Q: The target is a DUF5615 domain-containing protein from Chloroflexota: MAAVTTRLYIALYTDADVNGKLASQIRKHGYDAVSAYEVGNAGFDDGQQIEYAIQQERAILTHNAQDFEPLYEKYWNEGREHWGIIISDQMPIGEMLRRLLRLLDSVDSGEMRNGLRHLGEFK

The starting binder is a nanobody: QVQLQESGGGLVQPGGSLRLSCAASGFDFKYYFMSWVRQAPGEGREWVSSITFTGFVTYYADSVKGRFTIARDNVKNTLYLLMDSLKSDDTAVYYCARTDSPRGPYASWGQGTQVTVSS

Modelled complex:
């Protein structure tokens, strides 16, 4: 029997290319989020960012589709698990926050596990 | 309403080529993985190919690798499948599908376009 613990809500990690104030705004709404800036990872490359997010059991939010889509493919092909990758276009922080809150409210951590989603779908 | 409309199927001889198109409407096409899936008579649906949001990454079933090319145009909201070196085993109805990951599950389907490969 395999024991699987599913967390109810996504815990979020925002990549260094995401506005550093977003994580604190998400926390004000009762969700779990940290930014690369808050933990001293602003200088990490994309591989280091996703590995940190995995270690912390967090989905990673990034604007960098060009680098993270291939990373998703690599992990999918290797069978290596992660807590999810969320791609977002550049947009004003207020709009990002609204979309993220809709995502966090409608997608649980199990649904996000090993997934690749675009924030644009959460209008 | 999510709508997916396939076209470009037809009758072709072995070794021939076809280009399938799928026009998408009713959703923000550029935010979703897209897939081609086929169904031969009397069989279940078989995954053929998938493509990520930007098109940077493509996935192919072993049976079509090197012969088929998936592409998308996010300005025209259109998905494509270029099929080369067609074989009789490729005979099927081809469906365009919206998904959240390679190989599914599939949230929405088109009505399909028939591809027939015979001499």

Where on the target is the site?

A: It takes in the target's helical residues A65, Q66, E69, P70, Y72, E73, W76, G120 and E121, strand residues I87, L116, R117 and H118, and loop residues D89 and K123. Every structure here, and every gain, loss or neutral effect, is computed rather than measured. Each variant is made from and compared with the reference, the best design so far.

Q: Would V57N, in the binder's CDR2, disrupt binding to the target?

A: Yes, predicted binding is weakened. Neither the start nor this variant has a reliable placement on the target, so contacts cannot explain the loss. Possibly the position prefers nonpolar valine to a polar amide.

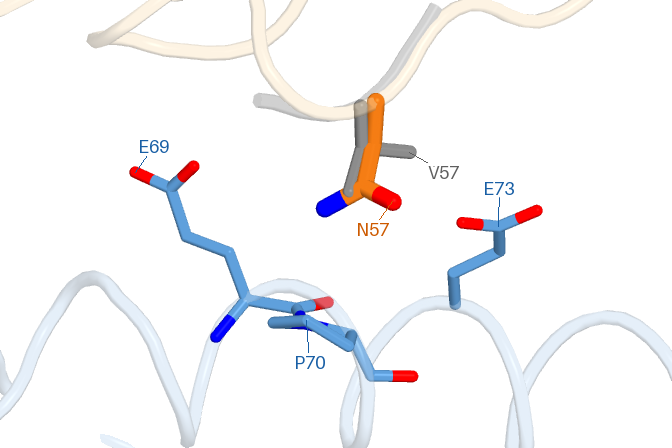
V57N beside target E69, P70 and E73, with the old side chain gray, the new one orange and target residues blue. In every panel, a dashed line is a polar contact in that particular model; only those that persist from model to model count as bonds in the text.

Q: Does the F56W variant, also in CDR2, hold on to the target more tightly?

A: Seemingly not; its modelled grip stays similar. The larger aromatic ring leaves the binding geometry unresolved, and the start remains the reference.

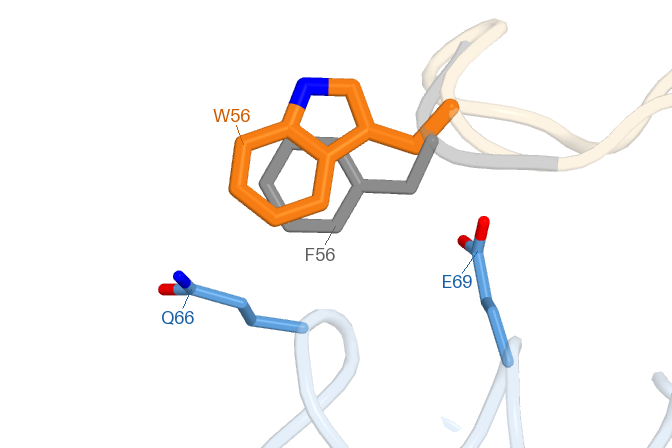
F56W with target Q66 and E69.

Q: Is binding preserved, improved, or reduced following Y31H in CDR1?

A: Reduced, in the prediction. Histidine offers a smaller, more polar ring than tyrosine, but with both designs uncertainly placed, no particular contact can be blamed.

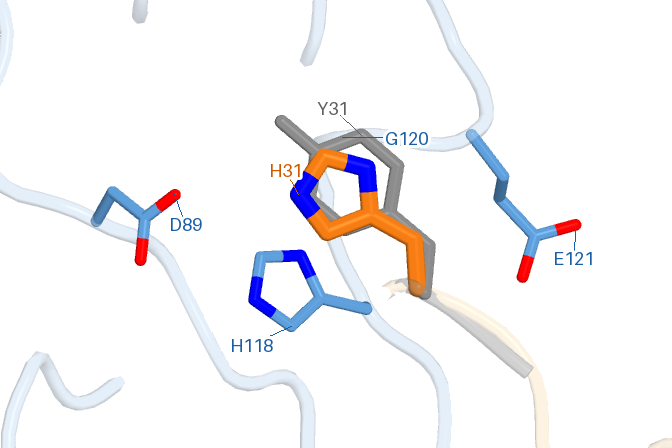
Y31H with target D89, H118, G120 and E121.

Q: Is binding enhanced by the neighbouring mutation, Y32R?

A: No, computed binding is essentially unaltered. Where the tyrosine had no dependable contacts, the arginine forms a salt bridge with target E121. Pairing opposite charges brings no clear gain here, and the mutation is left behind.

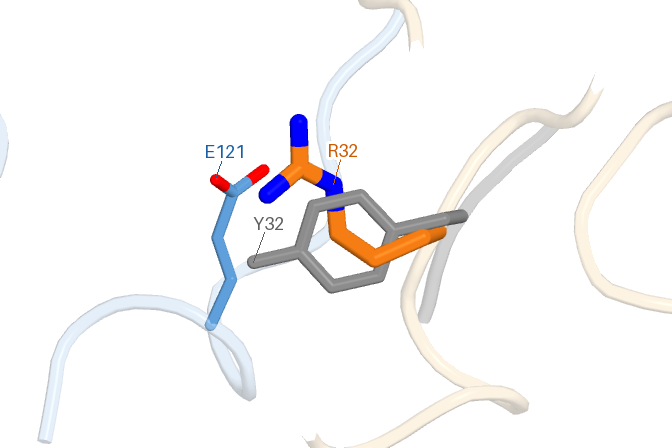
Y32R with target E121.

Q: After Y59F in CDR2, does binding go down?

A: No, it is predicted to go up instead, by a large margin. The binder now has a defined placement, with F59 against target Y72, E73 and W76. The mutation removes only a hydroxyl, which suggests that this partly aromatic helix face welcomes the ring but makes that polar group costly to bury. This variant becomes the reference.

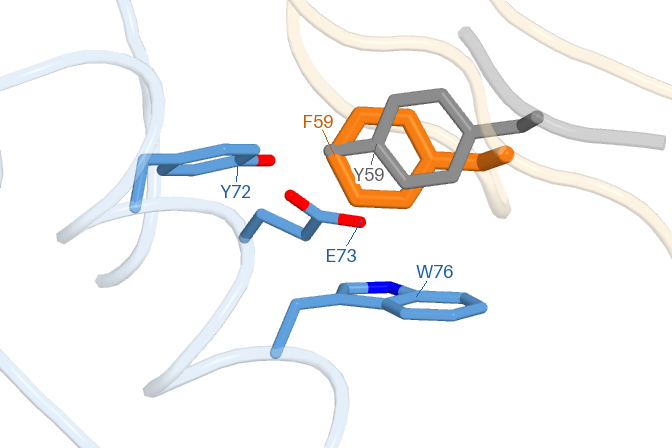
Y59F with target Y72, E73 and W76.

Q: Would T52K, in CDR2 of this new reference, disrupt binding?

A: Yes, modelled binding is severely disrupted. T52 hydrogen-bonds to target E69 and lies against both E69 and L116; with lysine, the binder has no convincing placement. A positive charge near a glutamate may look attractive, but the long side chain probably cannot fit where compact threonine does.

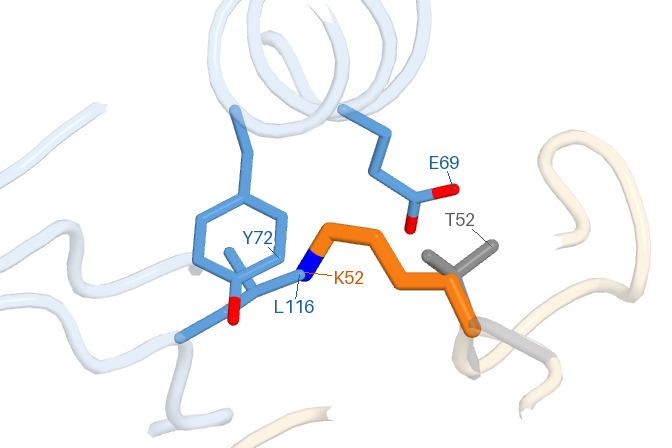
T52K, laid onto the earlier design's pose, with target E69, Y72 and L116.

Q: Does the F59V variant hold on more tightly?

A: Seemingly not; its predicted grip loosens greatly. Phenylalanine reaches target Y72, E73 and W76, whereas valine keeps only E73. Taken with the tyrosine result, this implies that the position needs both a nonpolar side chain and enough reach to meet the target's aromatic rings. F59 stays.

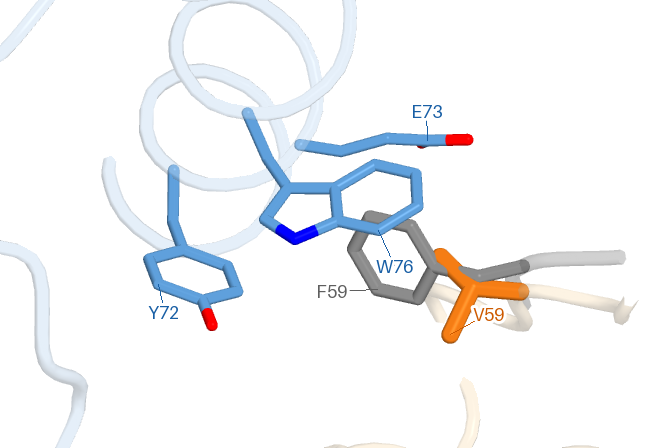
F59V with target Y72, E73 and W76.

Q: Is binding preserved, improved, or reduced following V57T?

A: Predicted binding is reduced. V57 rests on target E69, P70 and E73, while threonine retains only E73. Elsewhere, binder F56 gains contact with target P70, but binder T52 and T54 lose their packing against target L116 and E69, respectively. Threonine is nearly valine's shape, so this result and the earlier asparagine both point to polarity as the likely problem.

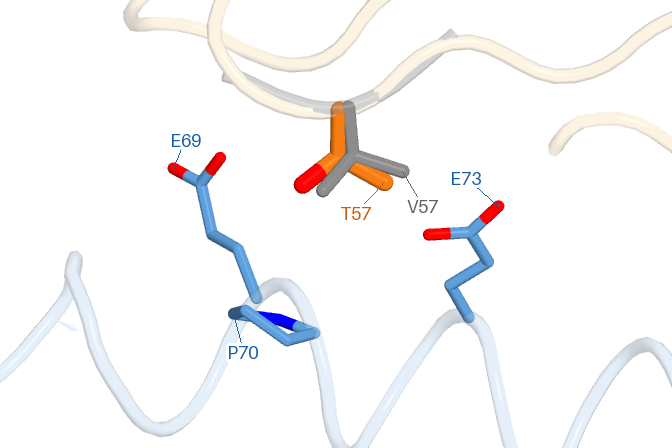
V57T with target E69, P70 and E73.

Q: Is binding enhanced by F53R in CDR2?

A: No, it is computed to be sharply diminished. F53 sits against the target's strand residues I87, L116, R117 and H118, and the arginine variant cannot be placed with any certainty. Putting a positive charge beside hydrophobic side chains and another arginine is plausibly a poor exchange for the ring.

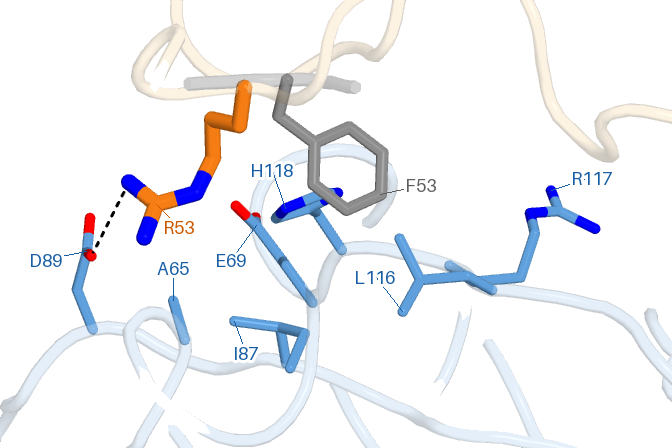
F53R with target residues including I87, L116, R117 and H118.

Q: After D100E in CDR3, does binding go down?

A: No, it stays level in the prediction. Both acids lie against target R117 and form a salt bridge with it. Glutamate gives up a backbone-to-backbone hydrogen bond with target L116, but also escapes the nearby negative charge of target E121. Binder T52 loses its L116 contact too. These effects may roughly cancel, and the reference keeps D100.

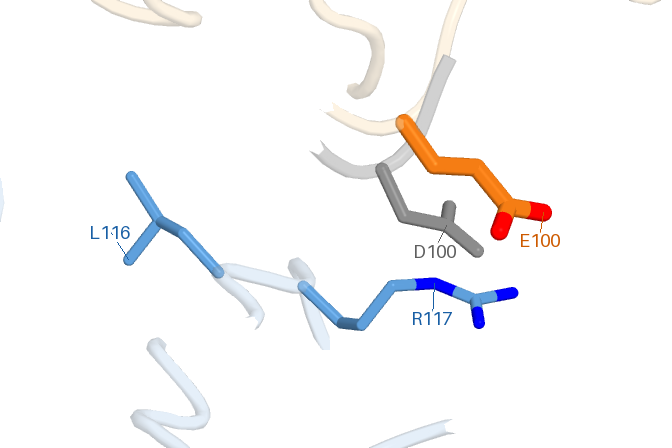
D100E with target L116 and R117.

Q: Would F53Y disrupt binding?

A: Yes, a large loss is predicted. Tyrosine keeps target I87 and H118 and picks up E69, but lets go of L116 and R117. Binder T52 also loses target L116, while binder F56 gains target P70. The added hydroxyl seems to shift the ring away from its seat on the strands.

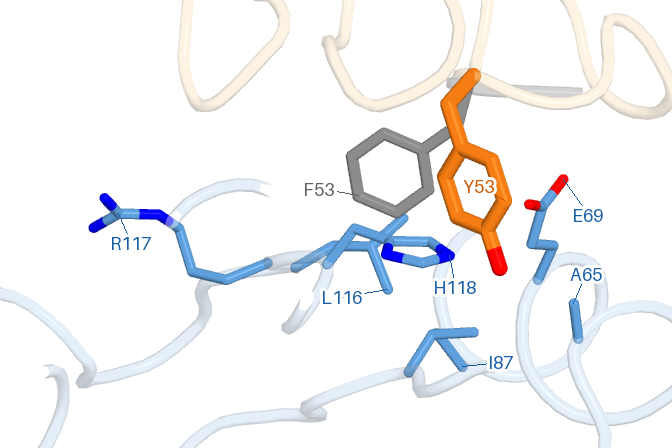
F53Y with target A65, E69, I87, L116, R117 and H118.

Q: Does the F33W variant, in CDR1, hold on more tightly?

A: Seemingly yes; its computed grip tightens. Tryptophan keeps phenylalanine's contacts with target Y72 and L116 and adds a hydrogen bond to the L116 backbone. Binder F56 also gains contact with target A65 and E69. The indole NH probably helps because it finds a partner without sacrificing aromatic packing. F33W joins Y59F in the reference.

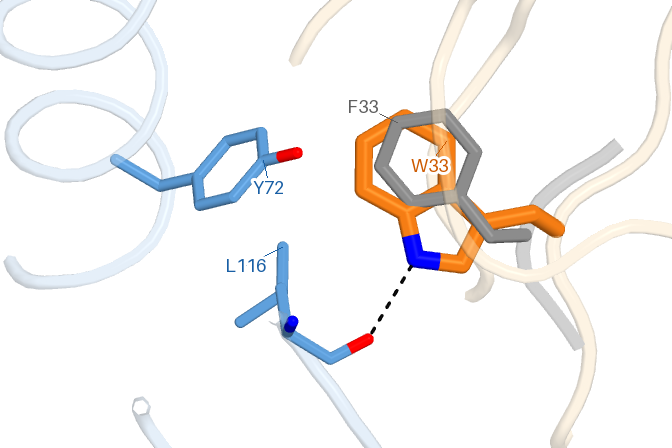
F33W with target Y72 and L116.

Q: Is binding preserved, improved, or reduced following F53S?

A: Reduced, as modelled. In place of the ring's contacts with target I87, L116, R117 and H118, serine only grazes E69 and H118. Binder Y31 also comes away from target E121. So small a side chain presumably leaves the hydrophobic patch uncovered.

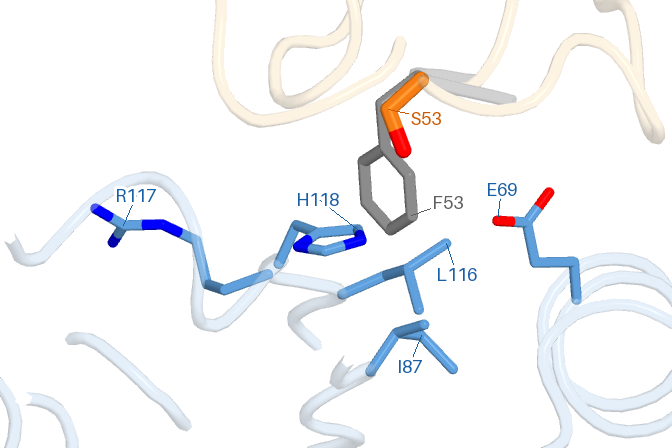
F53S with target E69, I87, L116, R117 and H118.

Q: Is binding enhanced by P102E in CDR3?

A: No, predicted binding is greatly diminished. Proline nestles against target Y72 and W76, and with glutamate no trustworthy arrangement of the complex emerges. A carboxylate likely suits those aromatic rings poorly, and losing proline may also loosen the loop; this variant cannot separate the two effects.

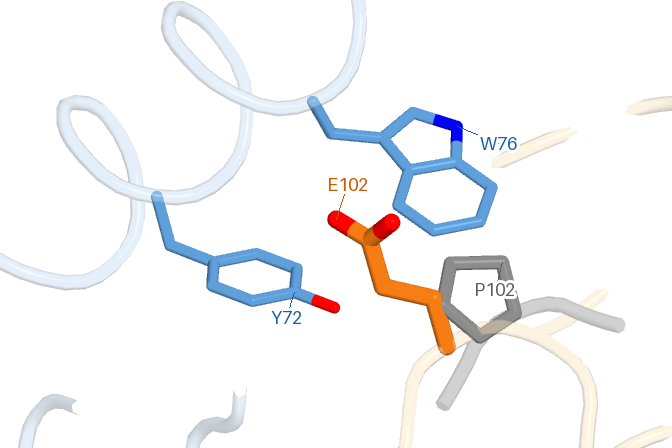
P102E, laid onto the earlier design's pose, with target Y72 and W76.

Q: After D28E in CDR1, does binding go down?

A: No, it is expected to stay level. Either acid makes a salt bridge with target K123, and the longer glutamate also lies against that lysine. The extra contact brings no evident benefit, so D28 stays.

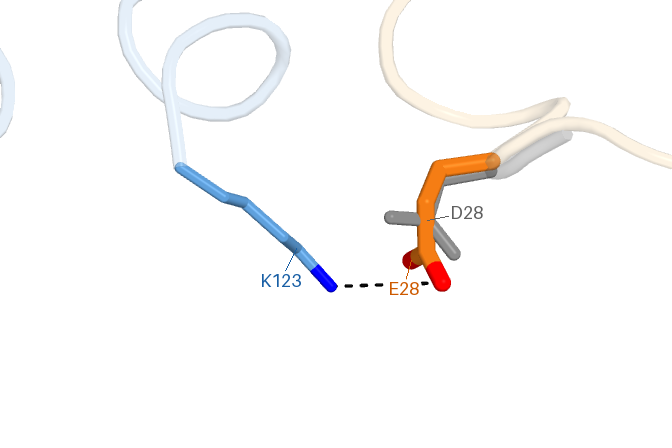
D28E with target K123.

Q: Would F53Y disrupt binding now that the reference carries W33?

A: Yes, computed binding is again badly disrupted. Phenylalanine still meets target I87, L116, R117 and H118, but this time the tyrosine variant has no reliable placement. Seeing the loss in both backgrounds strengthens the inference that the hydroxyl is unwelcome here.

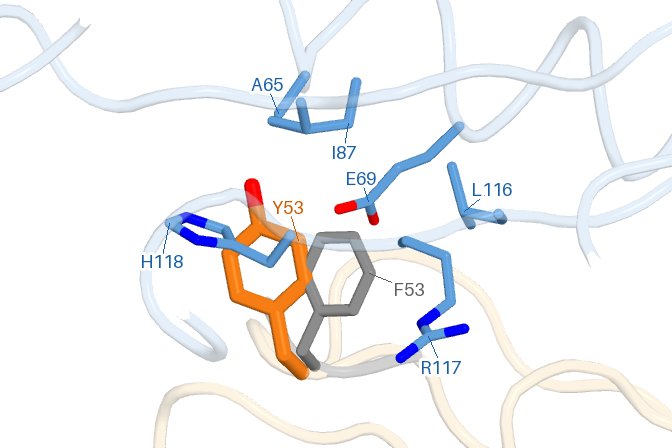
F53Y in the W33 background, with target A65, E69, I87, L116, R117 and H118.

Q: Does the F56I variant hold on more tightly?

A: Seemingly yes; its predicted grip is firmer. Isoleucine keeps the ring's contacts with target A65, Q66 and E69 and adds P70. A branched aliphatic side chain may follow this helix surface better than a flat ring, which would fit the lack of gain from tryptophan in the starting design. F56I is carried into the reference.

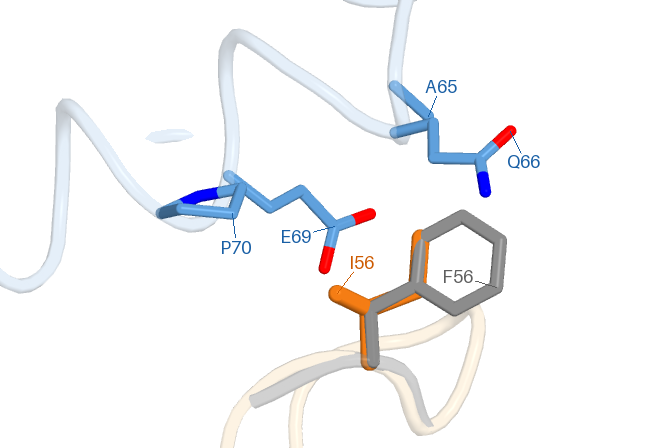
F56I with target A65, Q66, E69 and P70.

Q: Is binding preserved, improved, or reduced following D100H?

A: Preserved, by the prediction. Histidine stays against target R117 but trades the salt bridge for hydrogen bonds to target R117 and E121. Together with the glutamate result, this suggests that several polar side chains can serve here. The reference is unchanged.

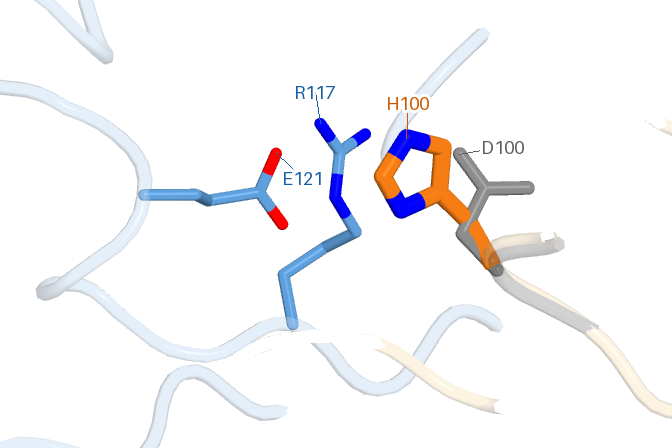
D100H with target R117 and E121.

Q: Which design is best overall?

A: The one carrying F33W, F56I and Y59F: QVQLQESGGGLVQPGGSLRLSCAASGFDFKYYWMSWVRQAPGEGREWVSSITFTGIVTFYADSVKGRFTIARDNVKNTLYLLMDSLKSDDTAVYYCARTDSPRGPYASWGQGTQVTVSS

It is predicted to bind far better than the start, with a confidently modelled interface.

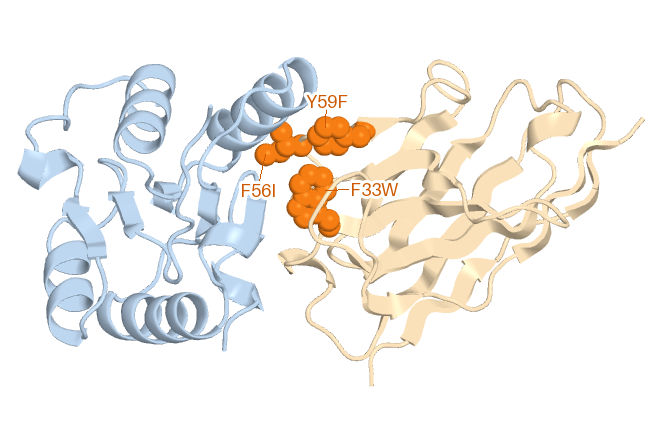
The whole final complex, with the target pale blue, the binder pale orange and the side chains from F33W, F56I and Y59F as orange spheres.

Q: What does this target want from a binder?

A: The predictions favor well-fitted nonpolar side chains across its helix and strand surfaces. Binder F59 and P102 cover target Y72 and W76, while aliphatic I56 and V57 lie around target E69 and P70. Binder F53 supplies a plain aromatic ring for target I87 and L116 to H118. Binder W33 spans target Y72 and L116, adding a hydrogen bond to the backbone.

Polar contacts accompany this core. The binder's small T52 and T54 hydrogen-bond to target E69, its Y31 and Y32 rest against target E121, and position 100 meets target R117 about equally well as aspartate, glutamate or histidine.

The predictions argue against a ring hydroxyl or a small side chain at binder positions 53 and 59, polarity at 57, histidine at 31, and long charged residues at 52, 53 and 102. Although the site has many charges, adding or adjusting salt bridges leaves predicted binding about the same; the gains appear to come from closer nonpolar fit and a well-placed hydrogen bond.